User: The target is a CHAT domain-containing protein from Xenorhabdus.

Target sequence: MSWEKVFILLCSSDGHIYSAADAARRRYRVRPSRCYASLGMTNFLPLNSNPPPFRHCDLNSKLLIFAHGTVNNTIYIDGEGEFNGRQLAELLISCGLKNIGLVSIKACRSGLGNLLTTFVHNFRNRARIGWAIGYKGDIISIPWSQKHIYMSPLDVCTRILNYKMPDSYRITIVEGNTRVVHPDSRRYSHFTGVNLIDFDDD

Starting minibinder: GKLERIKALFKEYGQTELFEEAKDYFEDFLEIKKEAEEIGSVDSPEIQEKMEKLFEKATKVYIKFVNANDELTKKVNNVFDE

A model of the two together, with the target as the first chain:
């Protein structure tokens, strides 16, 4: 079972990042009313839209954020600058977010440092978040594959050898402030003790 | 199997050396994985540093792969998706 709703936030006009977000939009058949960008662009509504962009996110929704990562463990948002985890949580809340099942931050190095932990912590009692995902290194769009919007370059190398790298070597998953059983929970059970409550010990 | 088909595709497009480079980085990953399993954590500073360096090296192989031949990359991806 997949996430019920998919939302996209595109933070960069860089062609490489735009192409990745647009590929995600097509792959998940994301409705136009759920595609937003920090600066409005083709297929993406401006983030300052009315009604607020993320007002209909719920605990069965996922949000994909496409951005450049920085060496300071922040993301860069065109028109706004560098955002740490607190600033990003506040931005989403200001855009109507009250509930979200999963936020995947598709930016290089977004799973390193304290970006994710700071992000989920700063939802506090203002909004509920189940999970956040970030990447432990460089990530890339794969324009020749409709099934692989973003992969680690090492993941591509290991797939050349018909080996799928375990997720724990390429991504960081942080549990948020609200228990959410992800539809594909076996994947997450290797990262947190919360999902282990929902599965056998094997 | 898939590996043999992928290897054959790299050979058909004159990219055997690139395949072997990818294999070398995969073997490096397996060493790091073994070390992480012995420590019991993939998040130790030592493992993270080794993985970051391996990711940097692997990016070079990826760039070579996508620049080598558009048909090779498409055909290899189709094998992955089967």
């Amino acid at each position: 079972m997949s996430w019920e709703k998919v939302f996209i936030l595109l933070c960069s006009s860089d062609g490489h990042i735009y192409s990745a977000a647009d590929a995600a939009r097509r792959r998940y058949r994301v409705r136009p009313s759920r595609c937003y960008a920090s600066l409005g662009m083709t297929n993406f509504l401006p983030l300052n839209s009315n009604p607020p962009p993320f007002r209909h996110c719920d605990l069965n929704s996922k949000l994909l954020i496409f951005a450049h990562g920085t060496v300071n463990n922040t993301i860069y948002i065109d028109g706004e600058g560098e955002f740490n985890g607190r600033q990003l949580a506040e931005l989403l809340i200001s855009c109507g977010l009250k509930n979200i099942g999963l936020v995947s931050i598709k930016a290089c190095r977004s799973g390193l440092g304290n970006l994710l932990t700071t992000f989920v912590h700063n939802f506090r009692n203002r909004a509920r978040i189940g999970w956040a995902i970030g990447y432990k290194g460089d990530i890339i769009s794969i324009p020749w594959s409709q099934k692989h919007i973003y992969m680690s370059p090492l993941d591509v190398c290991t797939r050349i050898l018909n080996y799928k790298m375990p997720d724990s070597y390429r991504i960081t998953i942080v549990e948020g402030n609200t228990r959410v059983v992800h539809p594909d929970s076996r994947r997450y059970s290797h990262f947190t003790g919360v999902n282990l409550i929902d599965f056998d010990d094997d | 199997g898939k590996l043999e088909r992928i290897k054959a595709l790299f050979k058909e497009y004159g990219q055997t050396e690139l395949f072997e480079e990818a294999k070398d980085y995969f073997e490096d990953f397996l060493e790091i994985k073994k070390e992480a399993e012995e420590i019991g954590s993939v998040d130790s500073p030592e493992i993270q540093e080794k993985m970051e360096k391996l990711f940097e090296k692997a990016t070079k192989v990826y760039i070579k792969f996508v620049n080598a031949n558009d048909e090779l990359t498409k055909k290899v991806n189709n094998v992955f998706d089967e």

Model: Every structure and binding outcome here is predicted from a modelled interface, not measured.

User: The first design is K2->L/D43->I. Binder K2, in helix 1, rests against target N162, and binder D43, in a loop, forms a salt bridge with target K136. Is the pair beneficial for engaging the target?

Model: No, it is predicted to be highly detrimental, so the starting design remains the current lead. The variant cannot be placed reliably on the target, leaving its contacts unknown. Losing the salt bridge may matter, but the two changes cannot be separated.

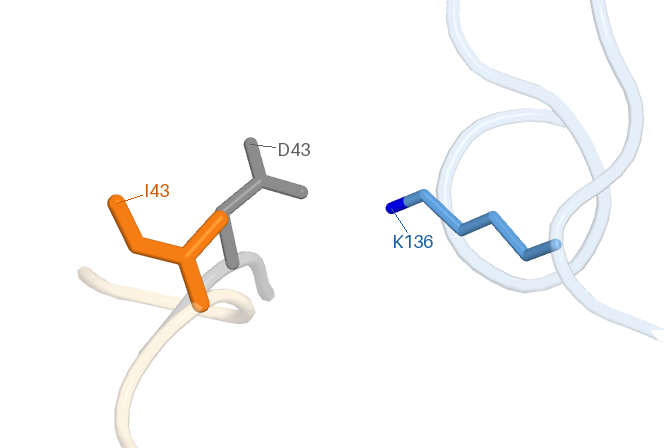
D43->I is overlaid on the starting pose beside target K136, with the old side chain gray, the new one orange and the target blue. The close-ups each come from a single predicted structure, whose polar contacts are dashed; the discussion ignores those that don't recur across predictions.

User: Binder F26, in helix 2, touches target T158, L161 and Y163. Binder N77, in helix 4, touches target W144 and S145 and hydrogen-bonds to the W144 backbone. Is binding lower or higher after F26->W/N77->F?

Model: Predicted binding is much higher, and this becomes the current lead. W26 keeps the old contacts and adds target M165, while F77 gives up the hydrogen bond to lie against target I142, W144 and V156. Binder Y25 also gains a hydrogen bond to target T158. Both larger side chains probably bury more nonpolar surface, though neither can take the credit alone.

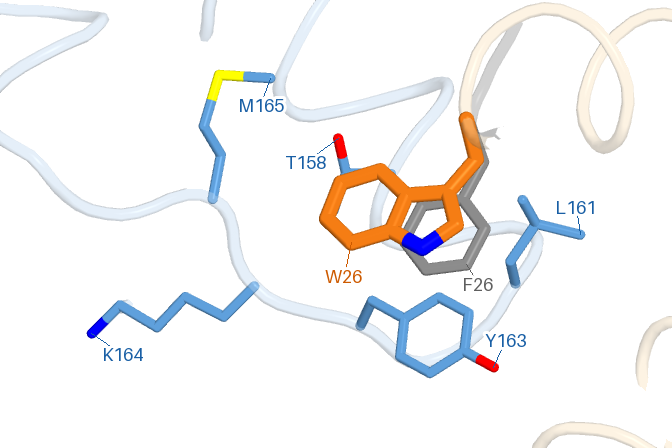
F26->W is shown with target T158, L161, Y163 and M165.

User: Binder F29, in helix 2, sits against target M165, P166 and Y169. Is F29->L harmful or helpful?

Model: Very harmful, the prediction suggests, so F29 stays. Leucine reaches only target M165, and binder Y25 loses its hydrogen bonds to target T158 and the L154 backbone. Binder W26 also loses touch with T158. The cost may come from unsettling these neighbours as much as from removing the ring.

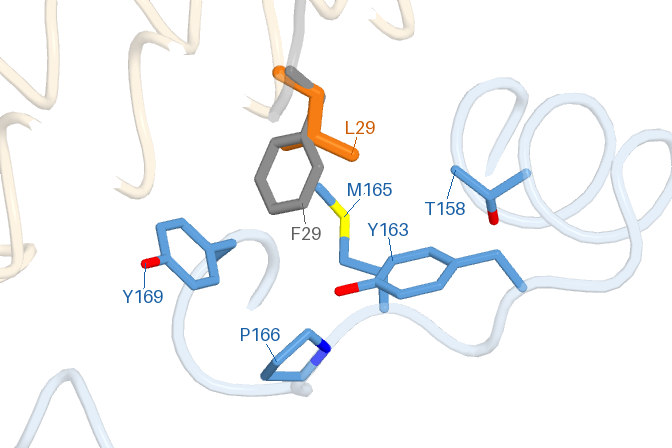
F29->L is shown with target Y163, M165, P166 and Y169.

User: Binder K2 only grazes target N162 in the current lead. Does K2->H bring stronger binding?

Model: No, predicted binding is comparable, and the change is not kept. Histidine also just brushes N162, so this position probably contributes little.

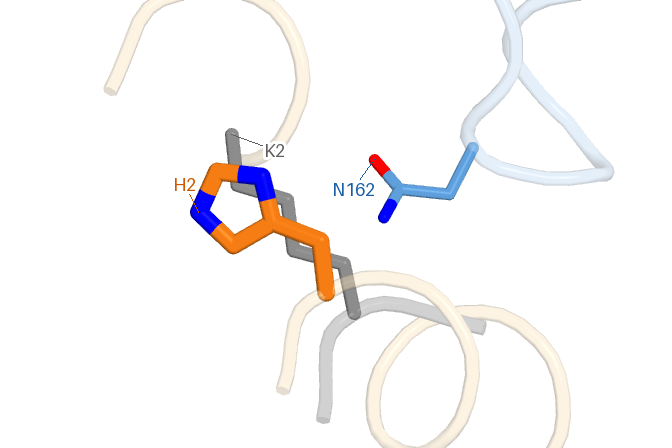
K2->H appears beside target N162.

User: Binder F80, in helix 4, contacts target R159 and I160. Does the binder attach better after F80->W?

Model: No, it is expected to attach about as before, so F80 stays. Tryptophan adds target M151 and V156 and a hydrogen bond to the R159 backbone. However, binder F77 loses target V156, so the two rings may compete for one surface.

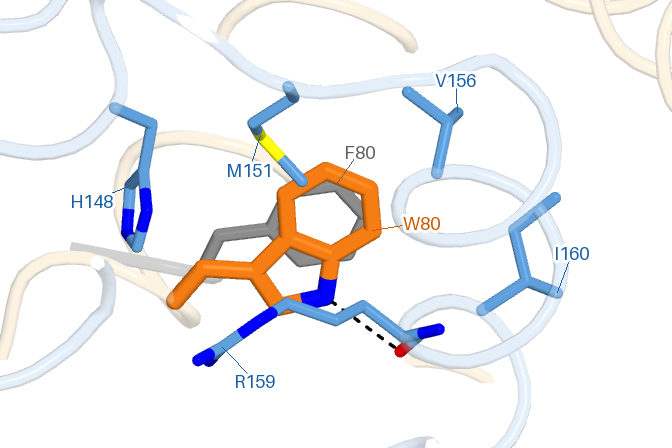
F80->W is drawn with target M151, V156, R159 and I160.

User: Binder F55, in helix 3, lies against target K136, G137 and L154. Is the F55->R version a better binder than the current lead?

Model: Yes, it is predicted to be better and takes over as the current lead. Arginine still touches target K136 and hydrogen-bonds to the backbones of K136 and Y169. Its long reach and hydrogen-bond donors likely suit backbone carbonyls that a phenyl ring cannot satisfy.

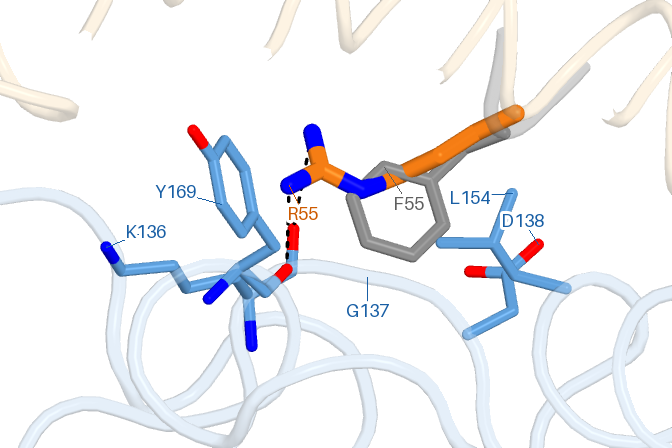
F55->R is shown among target K136, G137, D138, L154 and Y169.

User: Binder F77 now touches target I142 and V156. Can F77->I be regarded as beneficial?

Model: No, it is predicted to be inconsequential, and F77 is retained. Isoleucine meets target I142 and W144, suggesting that this nonpolar patch does not require an aromatic partner.

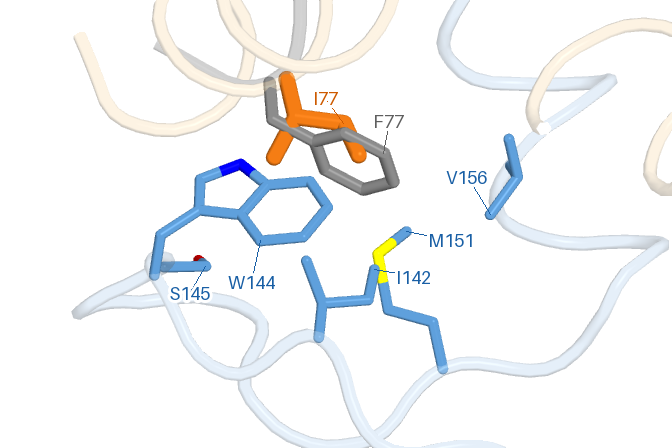
F77->I appears with target I142, W144 and V156.

User: Binder R55 bridges the backbones of target K136 and Y169. Is binding lower or higher after R55->H?

Model: Lower in the model, so R55 stays. Histidine touches target G137 and L154 but makes neither hydrogen bond, probably because it is too short.

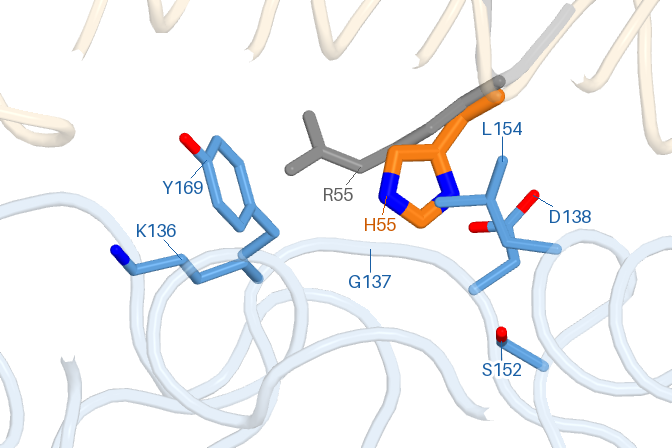
R55->H is drawn with target K136, G137, L154 and Y169.

User: Is R55->D, which replaces that same backbone-bonding arginine with an acid, harmful or helpful?

Model: Harmful, by prediction, and R55 again stays. Aspartate loses both hydrogen bonds and puts a negative charge near target D138, which likely repels it.

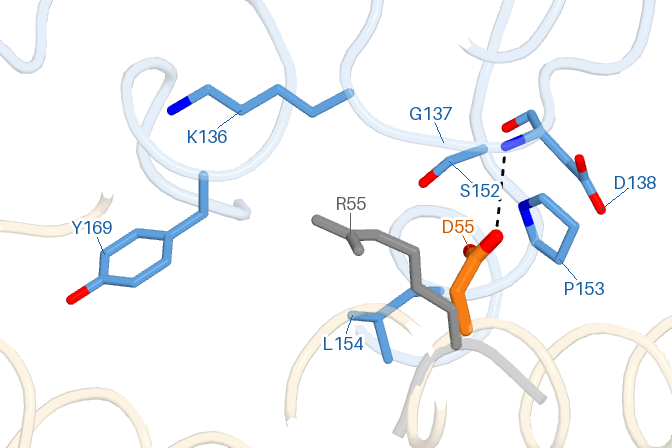
R55->D is shown near target K136, D138 and Y169.

User: Binder I63, in helix 3, has no consistent contact with the target. Does I63->L strengthen binding?

Model: No, computed binding roughly matches the current lead, which stands. Leucine makes no lasting contact either, so the swap presumably matters little to the interface.

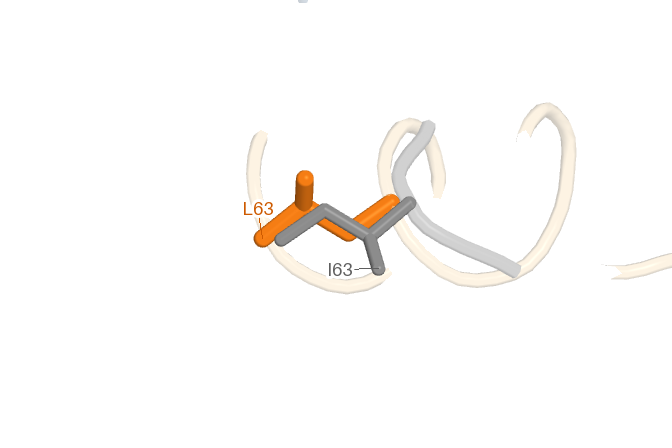
I63->L is shown with no target residue close enough to draw.

User: Binder Y25, in helix 2, now rests on target L154 and C157. Does the binder attach better after Y25->V?

Model: Yes, it is predicted to attach better, making this the current lead. Valine keeps only target C157, but binder F29 and L30 both gain contact with target Y163. Removing the bulky ring may let helix 2 settle more snugly.

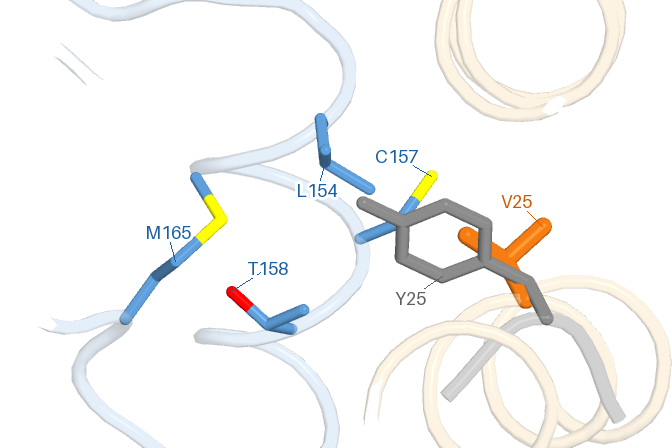
Y25->V appears with target L154, C157, T158 and M165.

User: Binder V42, in a loop, touches target S168 and Y169. Is the V42->E version the better binder?

Model: No, they are predicted to be on par, so V42 stays. Glutamate hydrogen-bonds to target S168 and still touches Y169, while binder A36 loses its contact with Y169. An exposed hydrogen bond may gain little over bonding to water.

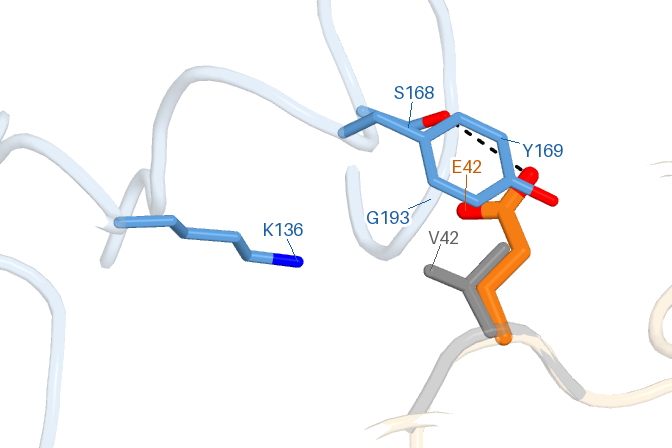
V42->E is drawn near target K136, S168 and Y169.

User: Binder I6, in helix 1, leans on target I160. Is I6->L beneficial?

Model: No, its modelled effect is negligible, and it is not carried forward. Leucine meets I160 too, as expected of a similarly sized nonpolar residue. Binder F29 and L30 lose target Y163 without evident cost, so those contacts alone may not explain the gain from Y25->V.

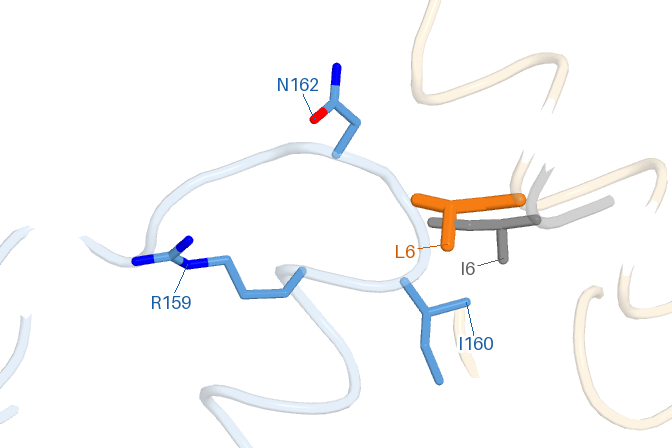
I6->L is shown with target R159, I160 and N162.

User: Binder F29 now spans target Y163, M165, P166 and Y169. Is binding lower or higher after F29->Q?

Model: Neither; predicted binding is essentially the same, and F29 stays. Glutamine keeps only target M165, just as leucine does, so direct contacts do not explain their different outcomes. Context may matter, since this binder has no Y25 hydrogen bonds to lose.

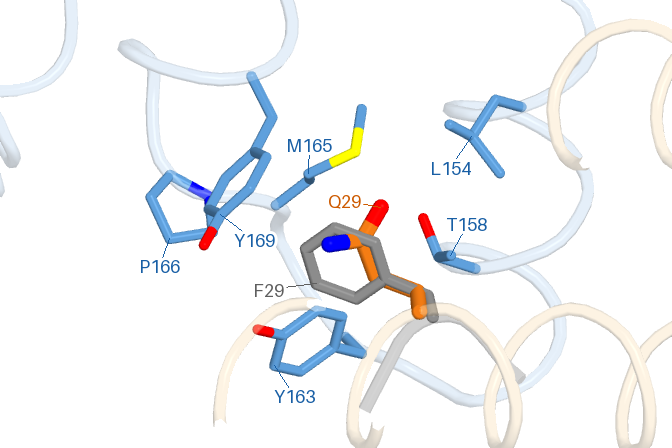
F29->Q appears among target Y163, M165, P166 and Y169.

User: Binder K33, in helix 2, touches target Y169, and binder F77 now contacts target I142, W144, M151 and V156. Is K33->H/F77->L harmful or helpful?

Model: Neither, according to the prediction, so the current lead holds. H33 adds a hydrogen bond to target Y169, while L77 keeps only target I142 and W144. A gain may offset a loss, or both changes may be neutral.

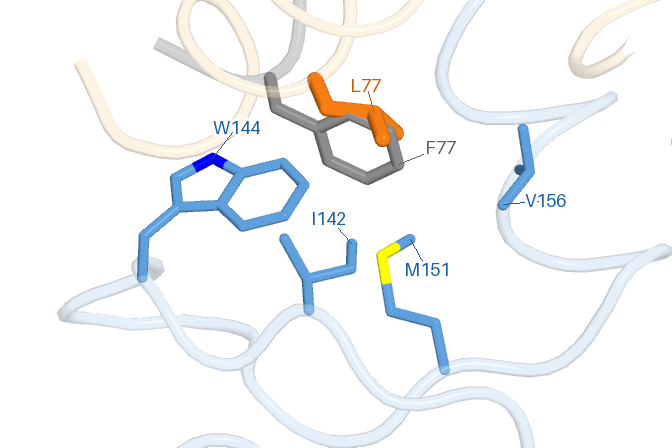
F77->L is drawn with target I142, W144, M151 and V156.

User: Binder K23, in helix 2, lies against target L161. Does K23->Y bring stronger binding?

Model: No, expected binding is about equal, and K23 stays. Tyrosine touches the same L161, and its ring seems to offer no more than lysine's hydrocarbon stem.

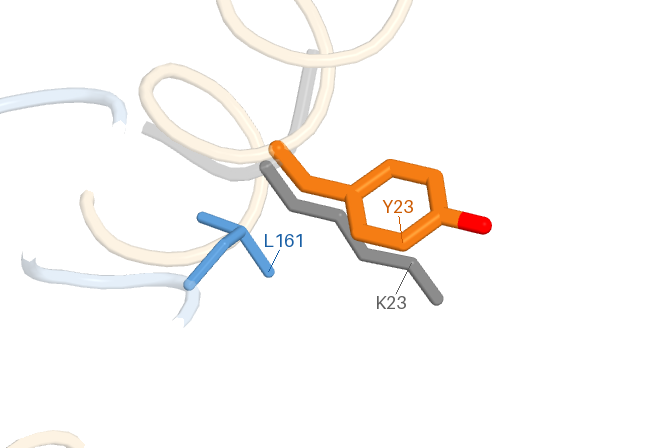
K23->Y is shown beside target L161.

User: Which design is best overall?

Model: The one carrying Y25->V/F26->W/F55->R/N77->F, which has a confidently modelled interface and is predicted to bind far better than the start.

Final sequence: GKLERIKALFKEYGQTELFEEAKDVWEDFLEIKKEAEEIGSVDSPEIQEKMEKLREKATKVYIKFVNANDELTKKVFNVFDE

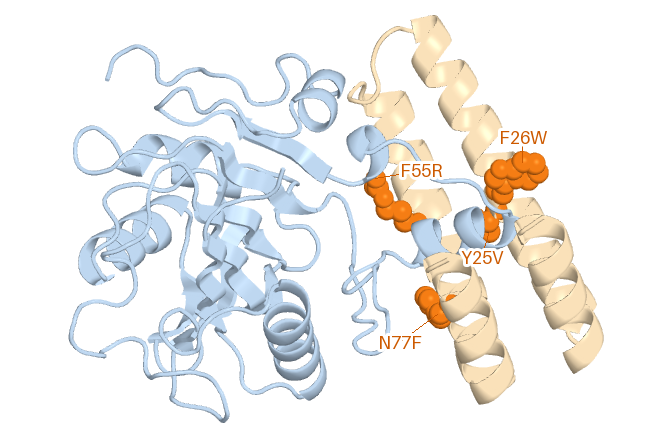
The final complex shows the target in pale blue and the binder in pale orange, with side chains that differ from the start as orange spheres.

User: What does this target want from a binder?

Model: The predictions favor nonpolar cover over the target helix from P153 to L161 and the patches beside it. That means tryptophan at binder position 26, against target T158, L161 and Y163, together with a hydrophobic residue at 77, near target I142 and W144, where isoleucine serves about as well as phenylalanine. At binder position 25, facing target C157, compact valine is preferred to tyrosine.

On the polar side, they favor arginine at binder position 55, reaching the backbones of target K136 and Y169, and disfavor histidine or aspartate there. Keeping binder D43 paired with target K136 is prudent, although its role is not isolated. Leucine at binder position 29 is best avoided, at least alongside Y25. Extra contacts from binder positions 42 and 80 bring no clear predicted gain, so a change needs judging by its effect on the whole interface.